The surface this binder covers on its target, a bacterial putative addiction module antidote protein, is mostly helical. A hydrophobic patch of methionine, phenylalanine, leucine and tyrosine sits between a histidine and several aspartates.

Target sequence: MAKTYRTHEEATVEMFRKDPQLAADYLNSVLEDGDETDLMLALRTLSKAFGGVQEVARQADVNAHTLYRTLSEKGNPELKTLSAILKAMGMRLAIQPLSPQGQHQAHT

The starting minibinder, 84 residues long: SRLEKLVEKAKKEVETMGPPEELEVYGPQEKEDGEYRMVILYKGKPLFIRIFLDGSVKAIAIQANEEIKKEFEEIVKAIEKILQ

Modelled complex:
């Protein structure tokens, strides 16, 4: 009956560690619906699942103070920095075509 | 706060929507910007929920099949109803 008590954050970290594809799917979902601010904040959240911003900075070979700023609301990383951050989280950028929007030509 | 009470009511409502072996609720957890976050697991698949200060809800379902998506839709509707 007594369950292991877990906060939302603890549960999220455990899920991302157990299933890296879940973490990627989460980030891609944010990219579909969010703006740059949402992306940066999502990356900050994911970093907590991978040891925190300081550990991610170490693995990405990026200055930790720079990374804190990059993952802020106003951050705008260079492509190389974003790729390094994602690699530290076990992910890489991939290009997918946009889904076709529904065809609006419903004619007789 | 009023939002906090409504969010706790939403958690309790969701917990009645399925057996605990199939439906787990984590959170709500207040974040620094005042929004609340929840994760709902149904049959091992997550629904990530954000509740904003104005009571609006954004939900992201990950890796859900058709059955699970239908359950998640009912869960989101129940939460939205409480937050009105």
């Amino acid at each position: 009956m007594a369950k292991t008590y877990r906060t939302h954050e603890e549960a999220t970290v455990e899920m991302f560690r157990k299933d890296p594809q879940l973490a990627a799917d989460y980030l891609n979902s944010v990219l579909e619906d969010g703006d740059e601010t949402d992306l940066m904040l999502a990356l900050r959240t994911l970093s907590k699942a991978f040891g925190g911003v300081q550990e991610v900075a170490r693995q990405a070979d990026v200055n930790a103070h720079t990374l804190y700023r990059t993952l802020s609301e106003k951050g705008n990383p260079e492509l190389k920095t974003l790729s390094a951050i994602l690699k530290a989280m076990g992910m890489r950028l991939a290009i997918q075509p946009l889904s076709p929007q529904g065809q609006h030509q419903a004619h007789t | 706060s009023r939002l906090e009470k409504l969010v706790e009511k939403a958690k309790k409502e969701v917990e009645t929507m399925g057996p605990p072996e199939e439906l787990e609720v984590y959170g709500p957890q207040e974040k620094e910007d005042g929004e609340y976050r929840m994760v709902i697991l149904y049959k091992g698949k997550p629904l990530f929920i954000r509740i904003f200060l104005d009571g609006s809800v954004k939900a992201i379902a990950i890796q859900a099949n058709e059955e699970i998506k239908k359950e998640f839709e009912e869960i989101v509707k129940a939460i939205e109803k409480i937050l009105q």

Every structure and binding outcome here is computed by a model, and none is measured. Mutations are always in the binder, and each candidate is compared with the current lead, initially the starting design.

## Candidate 1

Do G27->Y, I62->E and Q63->T favour or disfavour complex formation?

Prediction: Strongly disfavour it. In the binder's loops, G27 grazes target H8, I62 rests against target L22 and D25, and Q63 hydrogen-bonds to that aspartate. The variant has no reliable pose, though a glutamate beside target D25 could be repelled.

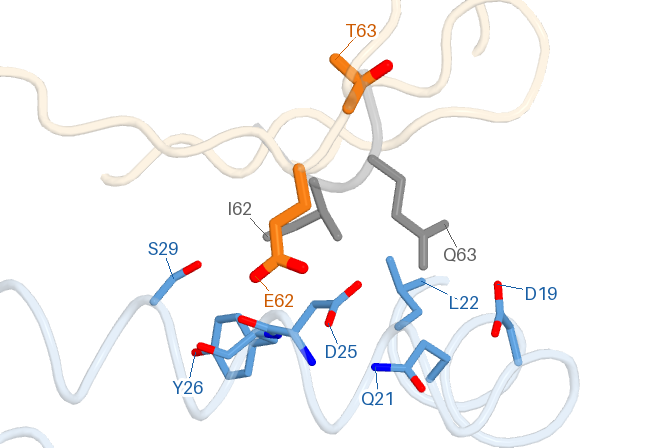
I62->E and Q63->T overlaid on the earlier pose near target L22 and D25, with old side chains gray, new ones orange and target residues blue. Dashes in these pictures mark polar contacts in a single prediction; a bond that most other predictions lack is treated as absent in the text.

## Candidate 2

Does F48->W make the binder less effective?

Prediction: No, far more effective. On strand 4, phenylalanine contacts target T12, M15, F16 and Y26. Tryptophan reaches target L22 in place of M15 and adds a hydrogen bond to T12. Its larger ring and NH donor seem suited to a greasy patch with a polar edge. This becomes the current lead.

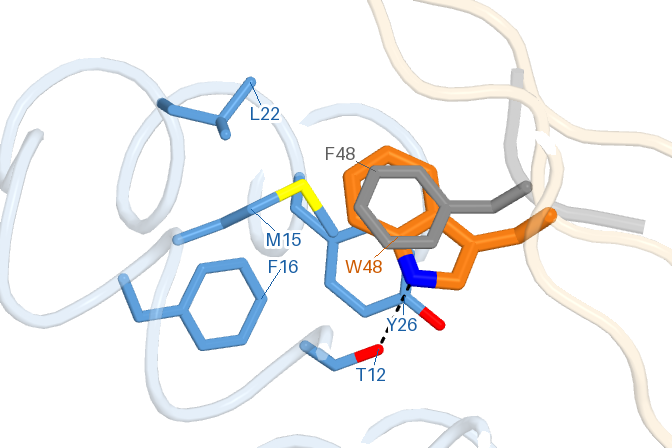
F48->W among target T12, M15, F16, L22 and Y26.

## Candidate 3

Are Y26->F, K58->R and A59->G favourable or unfavourable for binding?

Prediction: Very unfavourable. Binder Y26 lies against target T4, R6 and A11. On strand 5, K58 forms salt bridges with target D35 and D38, while A59 has no steady contact. Glycine may loosen that strand, but without a dependable pose the cause stays open.

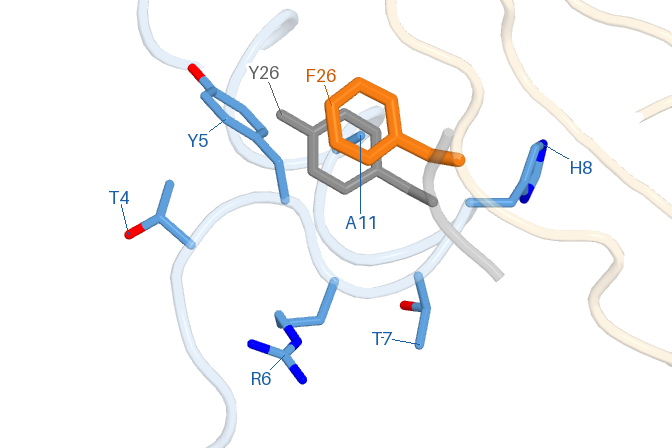
Y26->F near target T4, R6 and A11.

## Candidate 4

Do K31->G, W48->T and Q63->H impair binding?

Prediction: Yes, severely. K31 only brushes target H8, but W48 covers the hydrophobic patch and Q63 hydrogen-bonds to target D25. No convincing pose emerges. Threonine is probably too small to replace the ring, though all three changes may contribute.

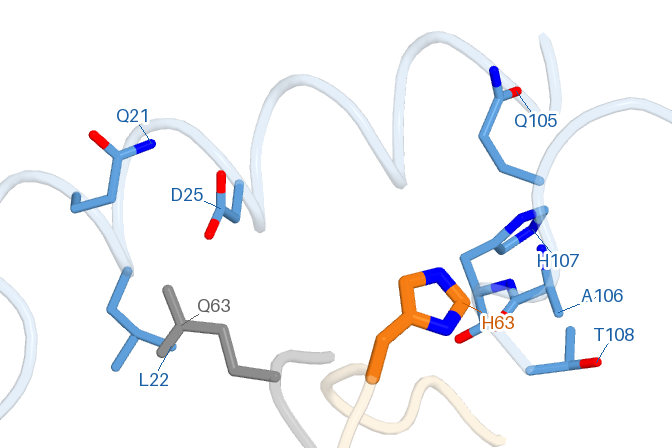
Q63->H overlaid on the earlier pose near target Q21, L22 and D25.

## Candidate 5

Does Q29->V damage the interface?

Prediction: Yes, binding likely suffers badly. From strand 2, glutamine touches target T7 and hydrogen-bonds to both the backbone and side chain of H8. Valine's short, nonpolar side chain cannot make those bonds and hardly reaches either residue.

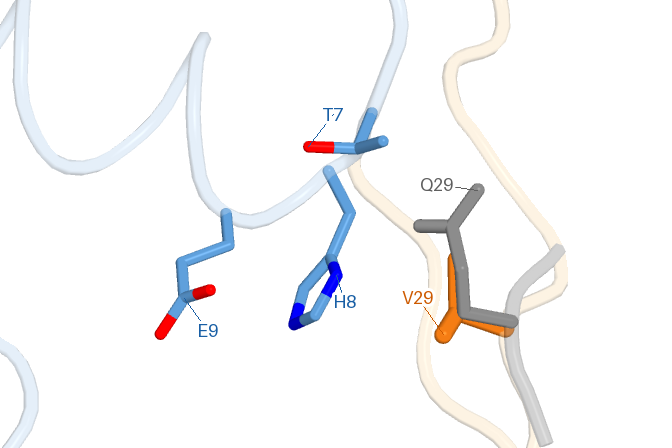
Q29->V beside target T7, H8 and E9.

## Candidate 6

Is the variant with R37->F, V39->T and Q63->Y a downgrade?

Prediction: Yes, a large one. R37 and V39, on strand 3, both lean on target H8, and Q63 bonds to target D25. The variant cannot be placed confidently, perhaps because two separate parts of the interface change together.

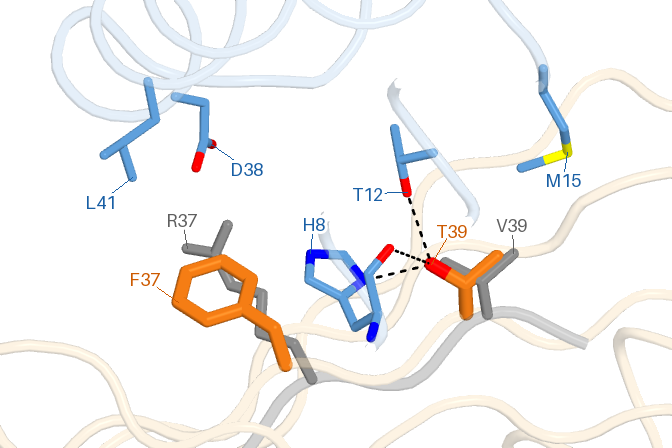
V39->T and R37->F near target H8, M15 and D38.

## Candidate 7

Is complex formation favoured or disfavoured by Q29->P?

Prediction: Neither; it is about the same. Proline gives up glutamine's contacts, but binder E32 now hydrogen-bonds to target H8, and binder D33 forms a salt bridge with target R44. These may compensate, although binder R37 also nears that positive charge. The current lead keeps Q29.

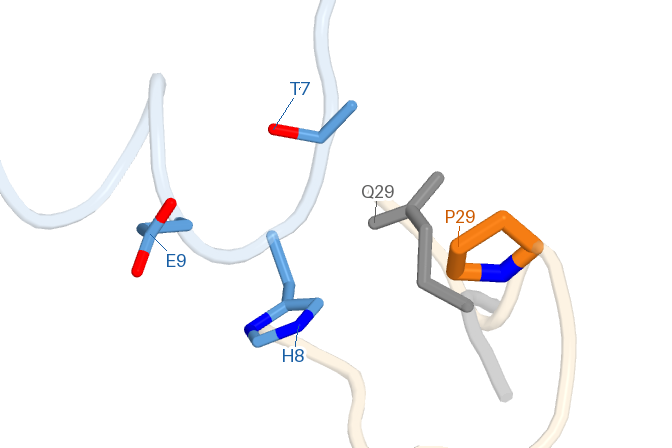
Q29->P beside target T7, H8 and E9.

## Candidate 8

Do R37->F, W48->F and I60->M make the binder less effective?

Prediction: Yes, far less. F37 adds contact with target L41, and M60 moves from target Y26 to S29, V30 and D33. F48 loses the hydrogen bond to target T12, and reversing the earlier tryptophan gain probably explains part of the drop.

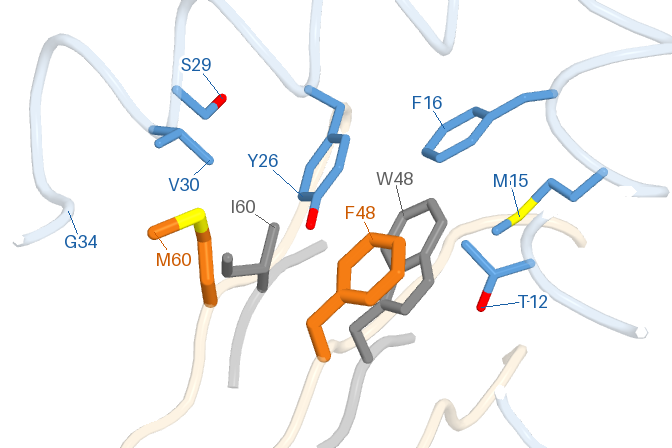
W48->F and I60->M near target T12, F16, Y26 and S29.

## Candidate 9

Are K31->M, R50->K and I62->P favourable or unfavourable for binding?

Prediction: Favourable. Where K31 skims target H8, M31 finds a hydrophobic partner in target L41. K50, on strand 4, pairs with target D35 as well as D38, while P62 keeps only target D25, losing L22 and Y26. Binder R37 also gains a salt bridge to target D38. Better charge pairing may help, but no mutation is isolated. All three join the current lead.

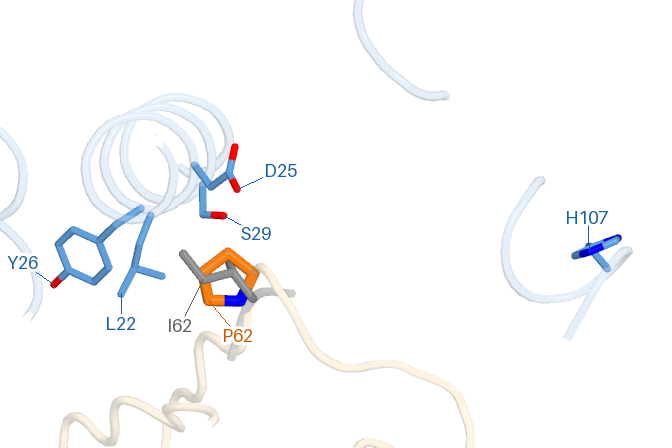
I62->P near target L22, D25 and Y26.

## Candidate 10

Do Y26->F, Q29->V and Q63->G impair binding?

Prediction: Yes, greatly. F26 touches more of the target than the tyrosine does, but V29 forfeits hydrogen bonds to target H8 and E9, and G63 lets go of target L22 and D25. The extra packing apparently cannot replace these contacts.

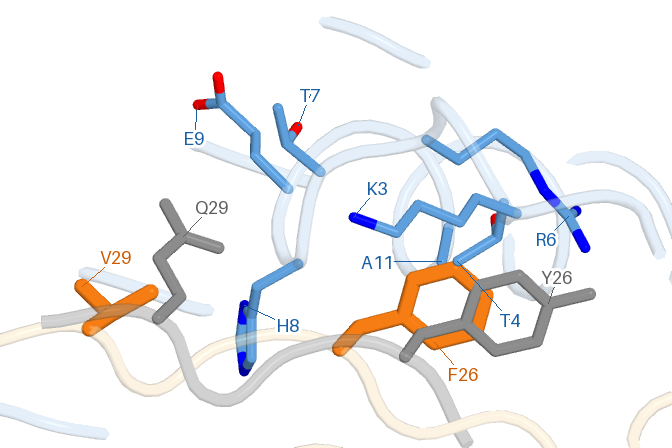
Y26->F and Q29->V near target R6, H8, E9 and A11.

## Candidate 11

Does L41->E damage the interface?

Prediction: No, binding likely holds. Either side chain on strand 3 lies against target M15, with glutamate presumably using its carbon stem. The current lead is unchanged.

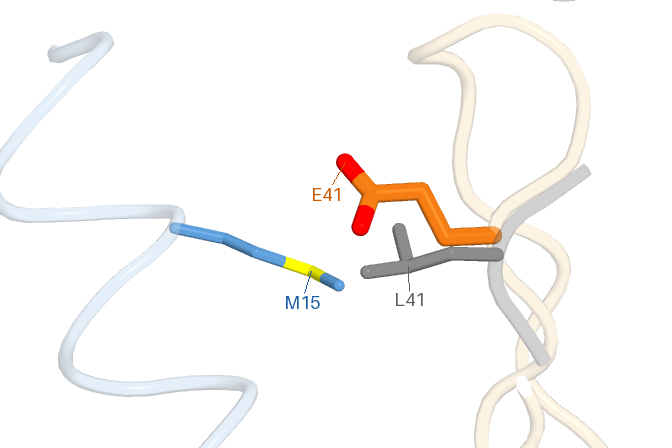
L41->E beside target M15.

## Candidate 12

Should E24->V, Q29->N and V39->I count as a downgrade?

Prediction: Yes, a steep one. Position 24 has no steady contact either way. The shorter N29 loses glutamine's bonds to target H8 and E9, and I39 keeps target H8 but not M15. The pose shifts, and binder R37 loses its salt bridge to target D38.

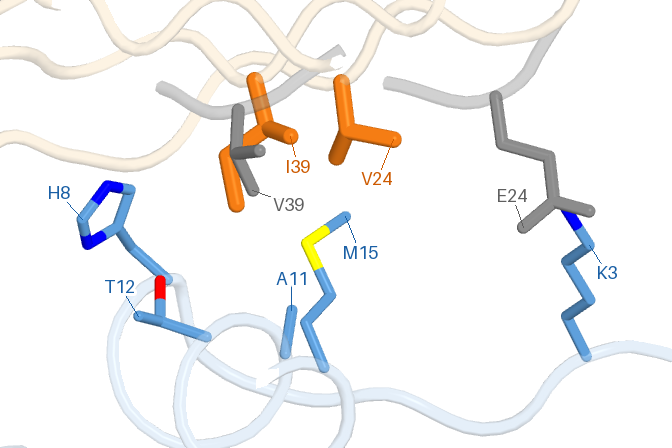
V39->I and E24->V near target K3, H8 and M15.

## Candidate 13

Do E35->N, L41->E and A59->S favour or disfavour complex formation?

Prediction: They favour it. Positions 35 and 59 make no lasting contact before or after, and position 41 stays on target M15, now joined by binder Y26. L41->E alone looks neutral, and the contacts do not clearly explain the gain. All three enter the current lead.

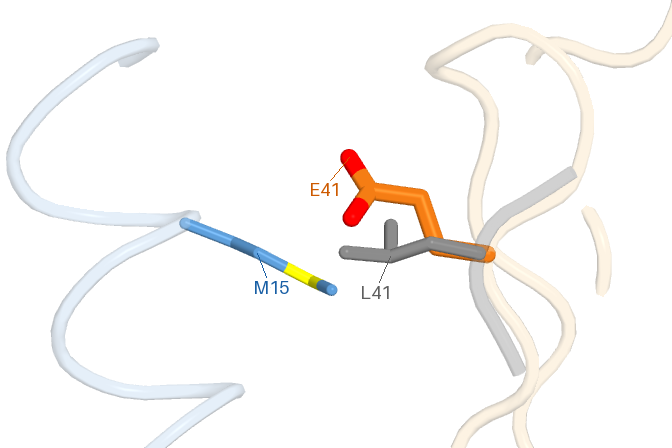
L41->E next to target M15.

## Candidate 14

Do P46->G, S56->Y and P62->A make the binder less effective?

Prediction: Yes, much less. P46, on strand 4, sits against target M15 and L22, which glycine scarcely reaches. A62 leaves target D25, and the previously unengaged position 56 meets target H104. The binder shifts, and its Q29 loses hydrogen bonds, so the prolines may help seat it.

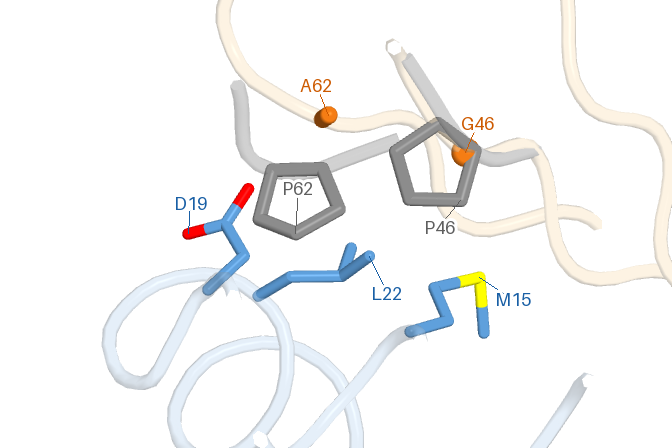
P62->A and P46->G near target M15, D19 and L22, with the old binder overlaid on the new pose.

## Candidate 15

Are M31->D, R37->Y and V39->T favourable or unfavourable for binding?

Prediction: Highly unfavourable. D31 loses a faint contact with target L41, and Y37 keeps target H8 but drops L41 and the D38 salt bridge. T39 gains hydrogen bonds to target H8 and T12, while binder Q29 loses one to that histidine. A more negative binder may suit this acidic surface poorly.

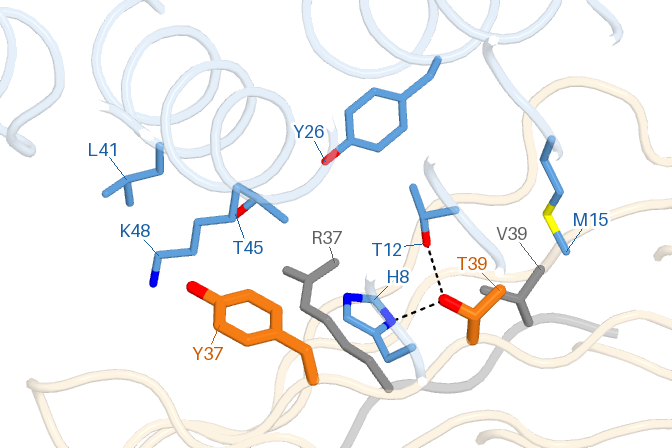
V39->T and R37->Y near target H8, T12, M15 and L41.

## Candidate 16

Do Q29->V, P46->F and F52->Q impair binding?

Prediction: Yes, binding is impaired. V29 touches target T7 and H8 without glutamine's hydrogen bonds. F46 keeps proline's partners, target M15 and L22, and position 52 remains unengaged. Binder K58 also loses salt bridges to target D33 and D38, so lost polar contacts are a plausible cause.

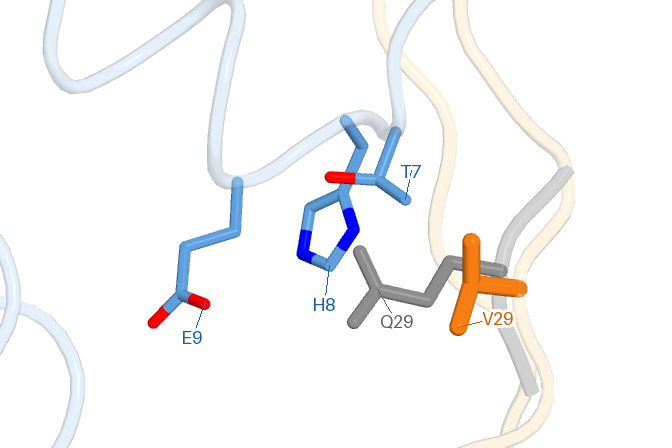
Q29->V next to target T7, H8 and E9.

## Candidate 17

Does N65->D damage the interface?

Prediction: No, binding likely holds. Neither side chain at this loop position steadily contacts the target, which may be why the added charge matters little. The current lead keeps N65.

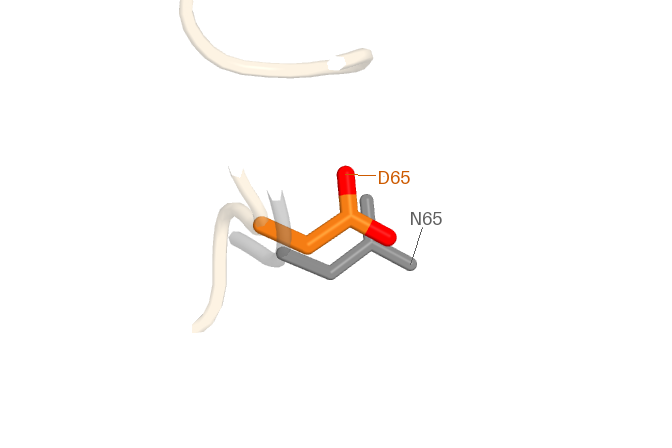
N65->D, with no target residue close enough to draw.

## What this target wants

Candidate 13 is the best design overall, predicted to bind far better than the start. It carries F48->W, K31->M, R50->K, I62->P, E35->N, L41->E and A59->S.

Its sequence: SRLEKLVEKAKKEVETMGPPEELEVYGPQEMEDGNYRMVIEYKGKPLWIKIFLDGSVKSIAPQANEEIKKEFEEIVKAIEKILQ

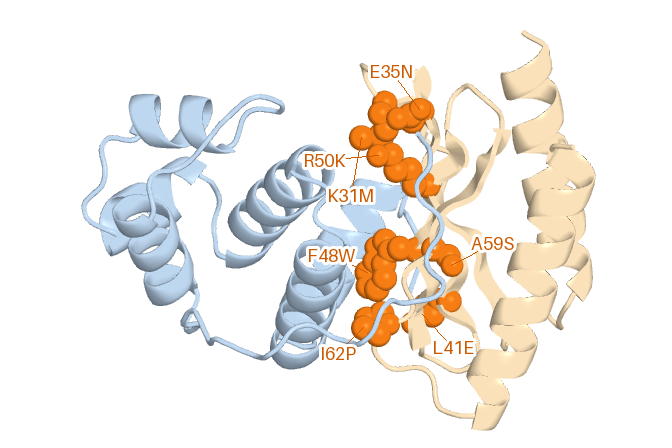
The final complex, with the target pale blue, the binder pale orange and side chains changed from the start as orange spheres.

The predictions favour tryptophan at binder position 48, covering target M15, F16, L22 and Y26 while hydrogen-bonding to T12. Binder Y26, V39, P46 and I60 supply the surrounding packing. At the edges, they favour glutamines at 29, for target H8 and E9, and at 63, for target D25. Positive side chains at 37, 50 and 58 meet target D33, D35 and D38, although those positions, like 63, are only tested in combination.

The predictions argue against a smaller residue at 48 or valine at 29 and, less directly, against removing salt bridges or introducing glycine at contact positions. Proline at 29 appears tolerated, with other polar contacts forming instead, as do glutamate at 41 and aspartate at 65.